# Fitting a minibinder to a KTSC domain

A lone cysteine sits in an exposed loop of the KTSC domain-containing protein from Deinococcus, surrounded by acidic residues and next to a tyrosine. That loop and the nearby helices formed the site for an 87-residue helical minibinder.

Target sequence: MSGVTLHPVDSSMMSHIGYDPASKTLTILFHSGKLYDYDGVPQEVYERFLAASSQGSFFRNEIDDCYEYRQVRGRR

Starting binder: SLFLNASIKEIVREIKRYARKGNRRDFPLVNRLMNELRHKIKDEKDKRLLNKYKDERKKARQKSQAEYLKVNKKIIDLAEKILKDNQ

Modelled complex:
């Protein structure tokens, strides 16, 4: 999923989020420097993620362990 | 498939189907179904139990298939109670 544009977010857990609605791939750059792609995330879930009062809490409750994922190469 | 507009009855049916099988590859699917169930109910105690059992299921998965199936059974029982309570 190279080519997904990452947007900065104001969160203690993550620094950037991107989403490709065609492939339904959510991409998260964490402050650790690790980049992950999450598969099959409906656009409605992504929109709730952006609108959440805490992206960290939303991630823990709604994304983590709910979608297949992999670490993306291209950063250490 | 997506369950965002599914009824409580439909969600509970799918939870029972996949949690009873106990396939590890369905771990994220059952978590998504439990989230959708939690979003559709009002009882705060049941919402907290759903989250608690989701955490227990994660830990049990790392321990053994037997522990995983035990927690899956607790989830099925809770889902059935929720269905009864939410006609």
């Amino acid at each position: 999923m190279s080519g997904v544009t990452l947007h900065p977010v104001d969160s203690s857990m993550m620094s950037h989020i991107g989403y490709d609605p065609a492939s339904k791939t959510l991409t998260i750059l964490f402050h650790s420097g690790k980049l992950y792609d999450y598969d099959g995330v409906p656009q409605e879930v992504y929109e709730r993620f952006l609108a959440a009062s805490s992206q960290g809490s939303f991630f823990r409750n709604e994304i983590d362990d709910c979608y297949e994922y992999r670490q993306v190469r291209g950063r250490r | 498939s997506l369950f965002l507009n599914a009824s409580i009855k439909e969600i509970v049916r799918e939870i029972k189907r996949y949690a009873r099988k106990g396939n590890r590859r369905d771990f994220p699917l059952v978590n998504r179904l439990m989230n959708e169930l939690r979003h559709k109910i009002k009882d705060e105690k049941d919402k907290r139990l759903l989250n608690k059992y989701k955490d227990e299921r994660k830990k049990a998965r790392q321990k053994s298939q037997a522990e995983y199936l035990k927690v899956n059974k607790k989830i099925i029982d809770l889902a059935e109670k929720i269905l009864k309570d939410n006609q």

The binder's second helix lay along the target from Asn61 to Tyr67. Its third helix reached the target's Asn61 and Asp65, and its N-terminal loop touched the target's Pro42 and Glu44.

Every structure and effect described here was computed, not measured. Each candidate carried substitutions in the binder and was compared with the parent, the best design up to that point.

## 1. Leu4Val/Pro28Lys

Leu4Val/Pro28Lys was predicted to bind more tightly than the starting design and became the parent. Val4 rested against the target's Pro42 and Glu44, just as leucine had. In helix 2, Pro28 had touched the target's Cys66 and Tyr67, whereas Lys28 stretched along Asp65 through Glu68 and formed a salt bridge with Glu68. The binder's Asn35 and His39 also gained contact with the target's Glu62. A long, positive side chain plausibly suited this acidic loop, although the two substitutions were not tested separately.

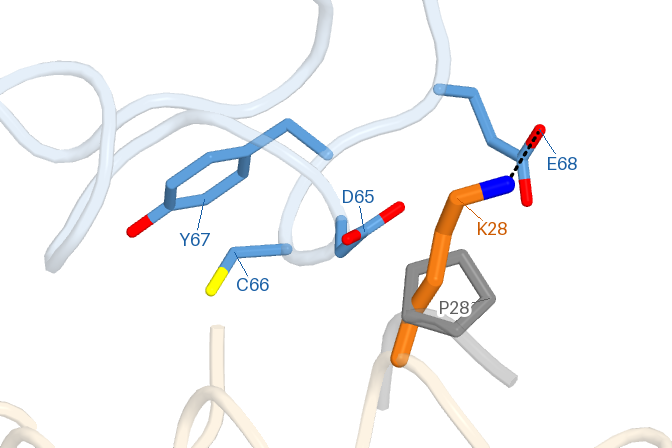
Pro28Lys beside the target's Asp65 to Glu68, with the old side chain in gray, the new one in orange and target residues in blue. Dashes in these pictures mark polar contacts in a single prediction; the text goes by what most predictions agree on, which may be fewer bonds.

## 2. Lys28Asn/Arg32Met

Lys28Asn/Arg32Met was expected to be a much weaker binder and was dropped. The shorter Asn28 covered less of the loop and traded the salt bridge with the target's Glu68 for a hydrogen bond. Arg32 had lain against the target's Cys66 and Tyr67 while hydrogen bonding to the Cys66 backbone. Methionine, which has no side-chain donor, kept only the Tyr67 contact. Removing two positive charges from an acidic site probably added to the cost.

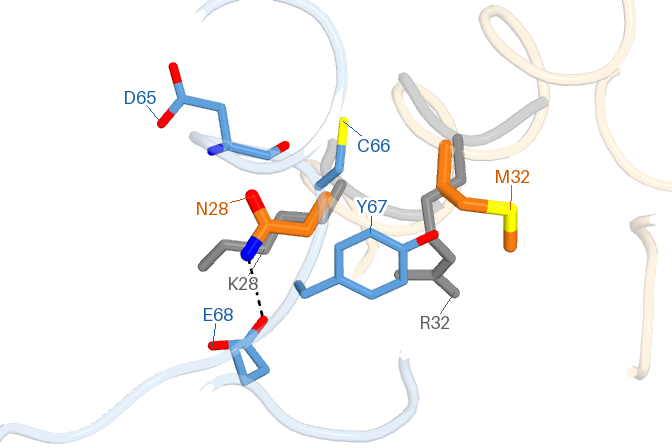
Lys28Asn and Arg32Met with the target's Asp65, Cys66, Tyr67 and Glu68.

## 3. Ile11Leu/Asn51Met/Asp55Gly

Ile11Leu/Asn51Met/Asp55Gly was predicted to strengthen binding, and all three substitutions were carried forward. In helix 3, Met51 settled against the target's Asn61, where asparagine had made no lasting contact. Positions 11 and 55 stayed off the target, while the binder's Ser1 and His39 lost their packing against the target's Pro42 and Glu62, respectively. Methionine's reach may have helped, as may removing a negative charge, but neither was isolated.

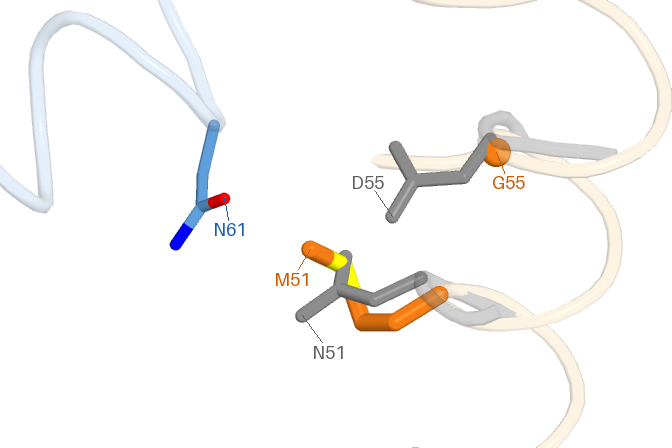
Asn51Met and Asp55Gly with the target's Asn61.

## 4. Phe27Glu/Lys28Arg

With Phe27Glu/Lys28Arg, the binder was predicted to bind more weakly, so the parent stayed. Phe27 had leaned on the target's Asp65, but glutamate made no stable contact, perhaps repelled by the like charge. Arg28 covered the same stretch as lysine and hydrogen bonded to the backbone of the target's Tyr67, yet it lacked the salt bridge to Glu68. Keeping a positive charge had not been enough to keep that pairing.

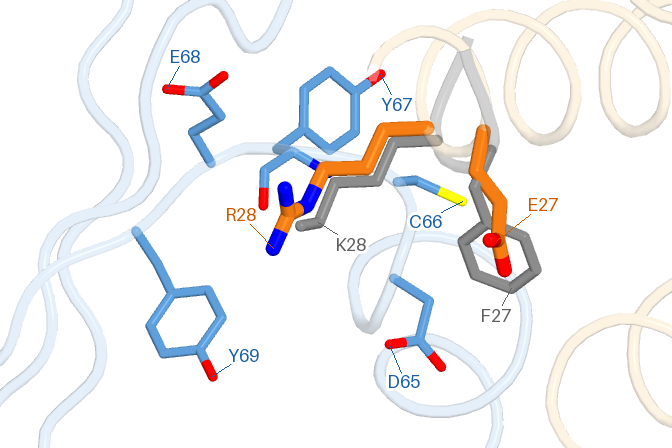
Lys28Arg and Phe27Glu alongside the target's Asp65 to Tyr69.

## 5. Arg32Leu/Glu36Gln

Arg32Leu/Glu36Gln was predicted to weaken binding greatly and was set aside. The candidate could not be placed reliably on the target, leaving only the parent's contacts to reason from. Leucine could not supply Arg32's hydrogen bond to the backbone of the target's Cys66, and neutral glutamine could not reproduce Glu36's salt bridge with the target's Arg48. Either loss might have unseated helix 2.

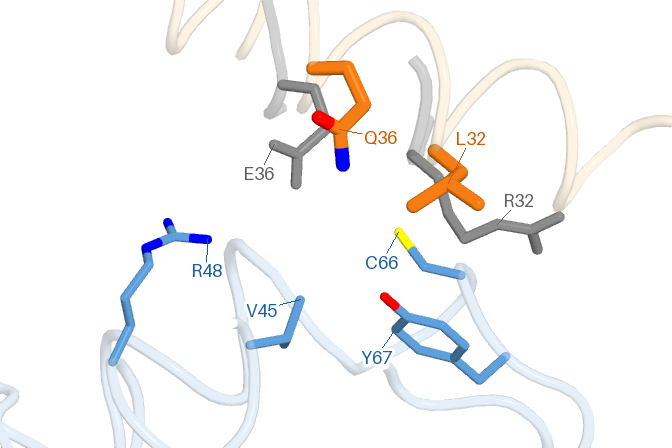
Arg32Leu and Glu36Gln with the target's Val45, Arg48, Cys66 and Tyr67.

## 6. Gln62Glu

Gln62Glu was predicted to bind about as tightly as the parent and was not adopted. This position in the binder's third helix, distinct from the target's Glu62, made no sustained contact with either side chain. An extra negative charge was apparently tolerable this far from the interface.

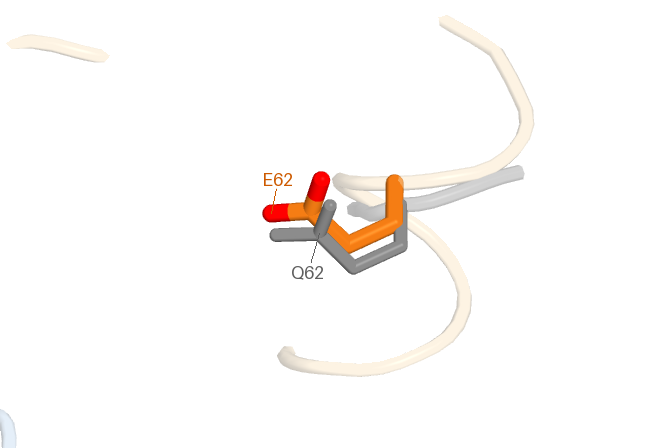
The binder's Gln62Glu, with no target residue near enough to be drawn.

## 7. Asn35His/Lys54Asn

Asn35His/Lys54Asn was expected to be a weaker binder and went no further. In the middle of helix 2, Asn35 had hydrogen bonded to both the target's Glu62 and the backbone of its Asn61. Histidine kept the backbone bond and still touched Glu62, but no longer bonded to it. In helix 3, Lys54 had also bonded to the Asn61 backbone, which asparagine was presumably too short to reach. The binder's Lys28 lost contact with the target's Tyr67 as well.

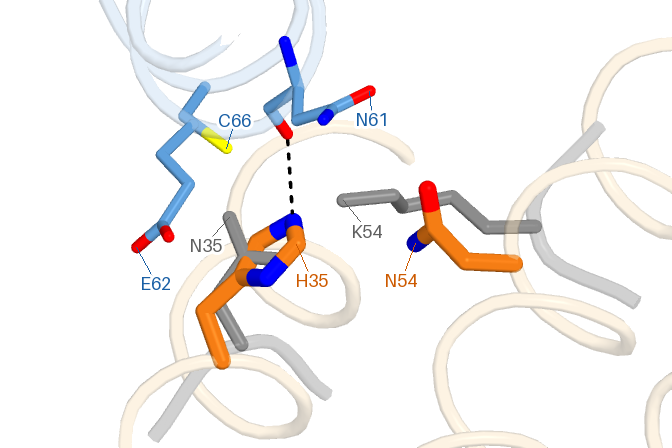
Asn35His and Lys54Asn with the target's Asn61, Glu62 and Cys66.

## 8. Phe27Met/Arg38Lys/Lys58Arg

Weaker binding was predicted for Phe27Met/Arg38Lys/Lys58Arg, and the parent was retained. Each replacement preserved its predecessor's role. Met27 touched the target's Asp65, Lys38 paired with its Glu62, and Arg58 extended the Asp65 salt bridge to include Asp64. The one contact lost was the hydrogen bond from the binder's Asn35 to the target's Asn61 backbone. That may signal a shift in fit, but the contacts did not reveal which substitution was responsible.

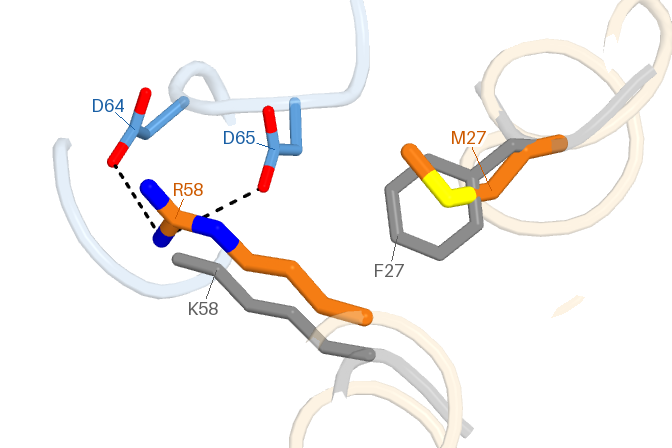
Lys58Arg and Phe27Met with the target's Asp64 and Asp65.

## 9. Lys28Arg/Asn31Glu

Lys28Arg/Asn31Glu was predicted to bind far more weakly and was discarded. No dependable arrangement of the complex emerged. In the parent, Asn31 had hydrogen bonded to the backbone of the target's Asp65. Glutamate lacks the amide donor and would bring a negative charge up against an acidic loop. Because Arg28 had still docked in candidate 4, Glu31 was the likelier cause, though it was not tested alone.

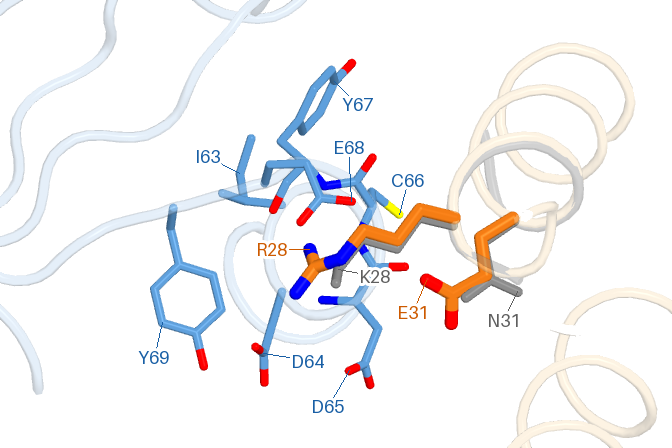
Lys28Arg and Asn31Glu laid onto the parent's pose, with the target's Ile63 to Tyr69.

## 10. Leu2Asp

Leu2Asp was predicted to strengthen binding and became the new parent. Leu2, in the N-terminal loop, had found no consistent partner. Aspartate formed a salt bridge with Lys24, on a strand of the target, and nestled against its Pro42. The binder's His39 also regained its packing against the target's Glu62. The gain belonged to this single substitution, probably because it matched a positive charge at the edge of a largely acidic site.

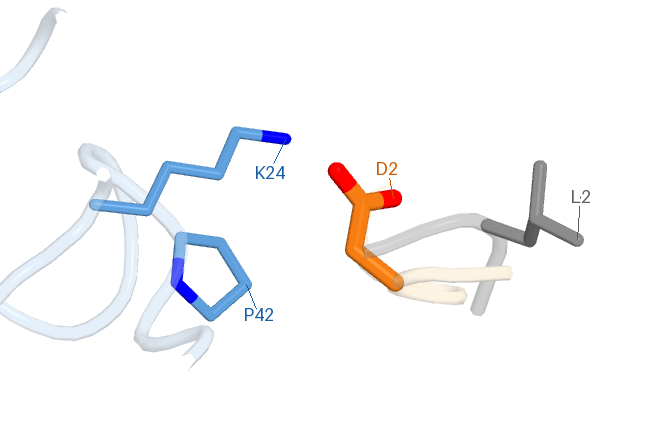
Leu2Asp with the target's Lys24 and Pro42.

## 11. Asn35Gln/Leu69Asp

The Asn35Gln/Leu69Asp candidate was predicted to bind more weakly and was passed over. Like histidine earlier, glutamine kept the hydrogen bond to the target's Asn61 backbone but lost the one to Glu62, suggesting that asparagine's length suited the pair. The binder's Phe27 came away from the target's Asp65, while Lys28 gained a bond to the Tyr67 backbone. Position 69 in helix 4 never engaged the target, although replacing leucine with a charge could have disturbed the binder's fold.

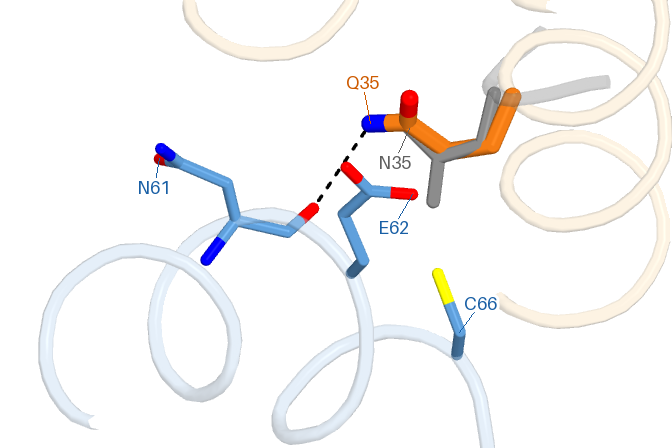
Asn35Gln with the target's Asn61, Glu62 and Cys66.

## 12. Lys58Tyr

Lys58Tyr was predicted to weaken binding, so lysine remained. From helix 3, Lys58 had lain against the target's Asp65 and formed a salt bridge with it. The uncharged tyrosine only grazed that aspartate, which suggested that aromatic bulk was a poor replacement for a flexible positive side chain.

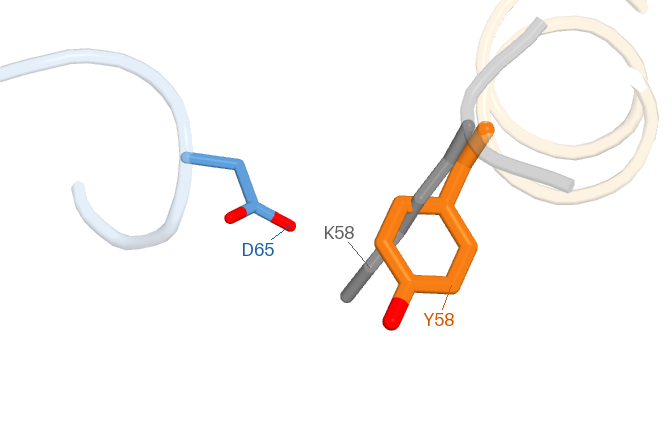
Lys58Tyr beside the target's Asp65.

## 13. Asn35Asp

Asn35Asp was expected to be a far weaker binder and was not kept. Its position on the target could not be predicted with confidence. Aspartate is nearly the same shape as asparagine, but it replaces the amide donor with a negatively charged oxygen. That would likely remove the hydrogen bonds to the target's Asn61 backbone and Glu62, and repel the glutamate too.

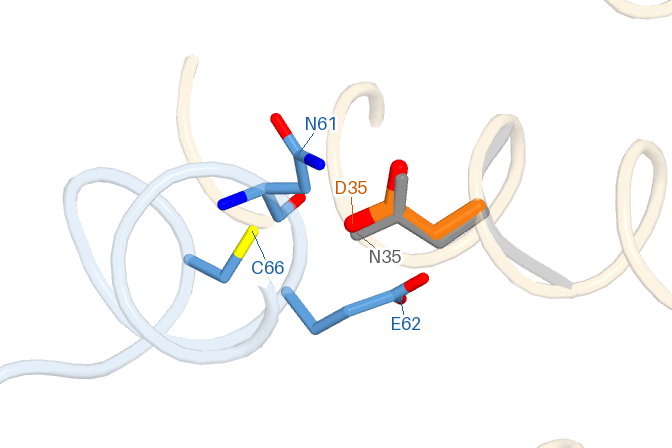
Asn35Asp superimposed on the parent's pose, with the target's Asn61, Glu62 and Cys66.

## 14. Val4Pro/Asn35Gln/Glu36Leu

Val4Pro/Asn35Gln/Glu36Leu was predicted to bind much more weakly, leaving the parent in place. Pro4 touched the target's Pro42 but no longer Glu44. Gln35 held the target's Asn61 backbone while losing Glu62 entirely, and Leu36 gave up the salt bridge to Arg48. The binder's Asp2 also slipped off the target's Pro42, and Lys28 exchanged its Glu68 salt bridge for a bond to the Tyr67 backbone. With losses so widespread, no one substitution could be blamed.

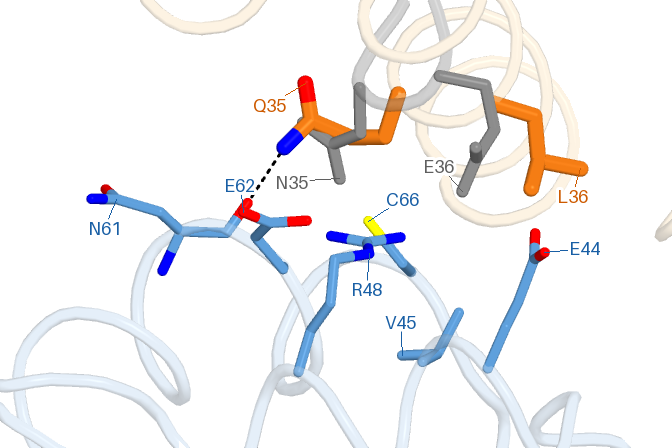
Asn35Gln and Glu36Leu with the target's Glu44, Val45, Arg48, Asn61, Glu62 and Cys66.

## 15. Lys28Glu/Asn31Ile/Arg32Asn

A large drop in binding was predicted for Lys28Glu/Asn31Ile/Arg32Asn, which was also dropped. It yielded no trustworthy docked structure. Glu28 would face the target's Glu68 with a like charge, Ile31 could not hydrogen bond to the Asp65 backbone, and Asn32 lacked arginine's reach across Cys66 and Tyr67. Together they probably removed most of the hold on the cysteine loop.

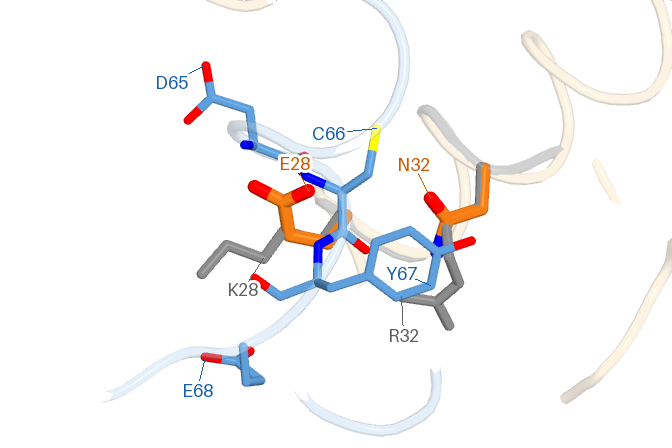
Lys28Glu and Arg32Asn overlaid on the parent's pose, with the target's Asp65 to Glu68.

## 16. Lys28Trp/Arg32His/Met51Phe

Lys28Trp/Arg32His/Met51Phe was expected to be a much weaker binder and did not replace the parent. Here too the binding mode was uncertain. Rings took the place of the flexible chains that had followed the target's Asp65 to Glu68 loop and touched its Asn61. They may have fitted poorly, and neither tryptophan nor a mostly neutral histidine would supply the lost positive charge.

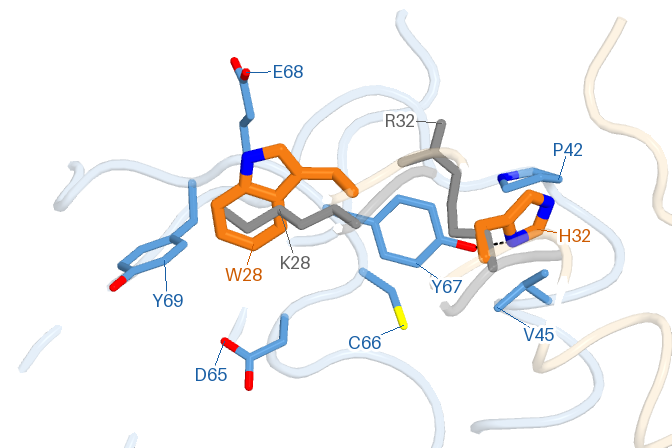
Lys28Trp and Arg32His with the target's Pro42, Val45 and Asp65 to Tyr69.

## 17. Val4Pro/Met51Arg/Gly55Lys

Val4Pro/Met51Arg/Gly55Lys was predicted to weaken binding sharply and was not carried forward. Pro4 left the target's Pro42 and Glu44, Arg51 only brushed its Asn61, and Lys55 found no partner, as glycine had not. Helix 2 loosened too, with Glu36 losing its salt bridge to the target's Arg48, and Asn35 and His39 no longer packing against its Glu62. Added positive charge did not rescue this combination, whose separate effects remained unresolved.

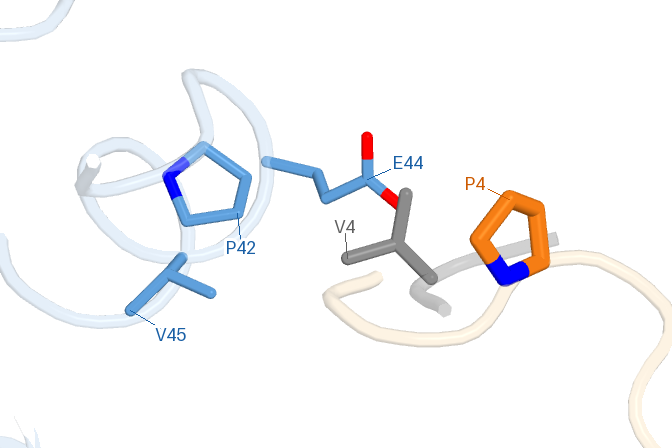
Val4Pro with the target's Pro42, Glu44 and Val45.

## What this target wants

The best design was candidate 10, which combined Leu2Asp/Leu4Val/Ile11Leu/Pro28Lys/Asn51Met/Asp55Gly. It was predicted to bind far more tightly than the starting design, with a confidently modelled interface.

Final binder: SDFVNASIKELVREIKRYARKGNRRDFKLVNRLMNELRHKIKDEKDKRLLMKYKGERKKARQKSQAEYLKVNKKIIDLAEKILKDNQ

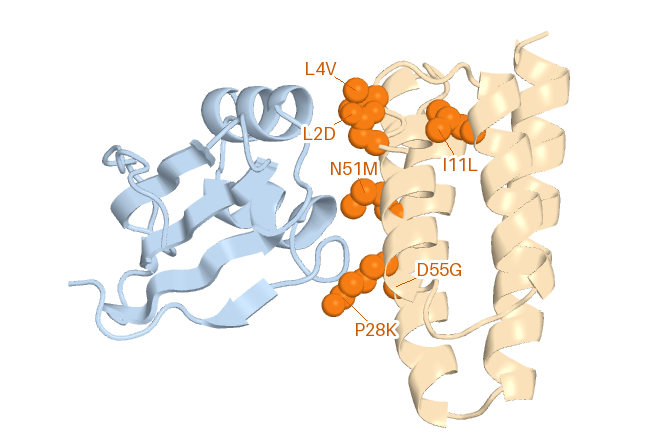
The final complex, with the target in pale blue, the binder in pale orange and the side chains that differ from the start as orange spheres.

The predictions favored long, positive side chains along the target's cysteine loop: Lys28 paired with Glu68, Arg32 lying across Cys66 and Tyr67, and Lys58 paired with Asp65. They also favored small, neutral amides on helix 2, with Asn31 bonding to the target's Asp65 backbone and Asn35 bridging its Asn61 backbone and Glu62. Around these, the binder's Arg38 and His39 engaged the target's Glu62, Met51 and Lys54 met its Asn61, and Phe27 rested on its Asp65.

Negative charge was favored where the target offered a positive partner, with Asp2 at Lys24 and Glu36 at Arg48. Nearby, Val4 gave hydrophobic contact with the target's Pro42 and Glu44.

The predictions argued against acidic residues at binder positions 27, 28, 31 and 35, against replacing Arg32 or enlarging Asn35, and against proline at 4 or tyrosine at 58. Most of those changes came in combinations, so the firmest guidance rests on the single substitutions, which favored aspartate at 2, asparagine rather than aspartate at 35, and lysine at 58.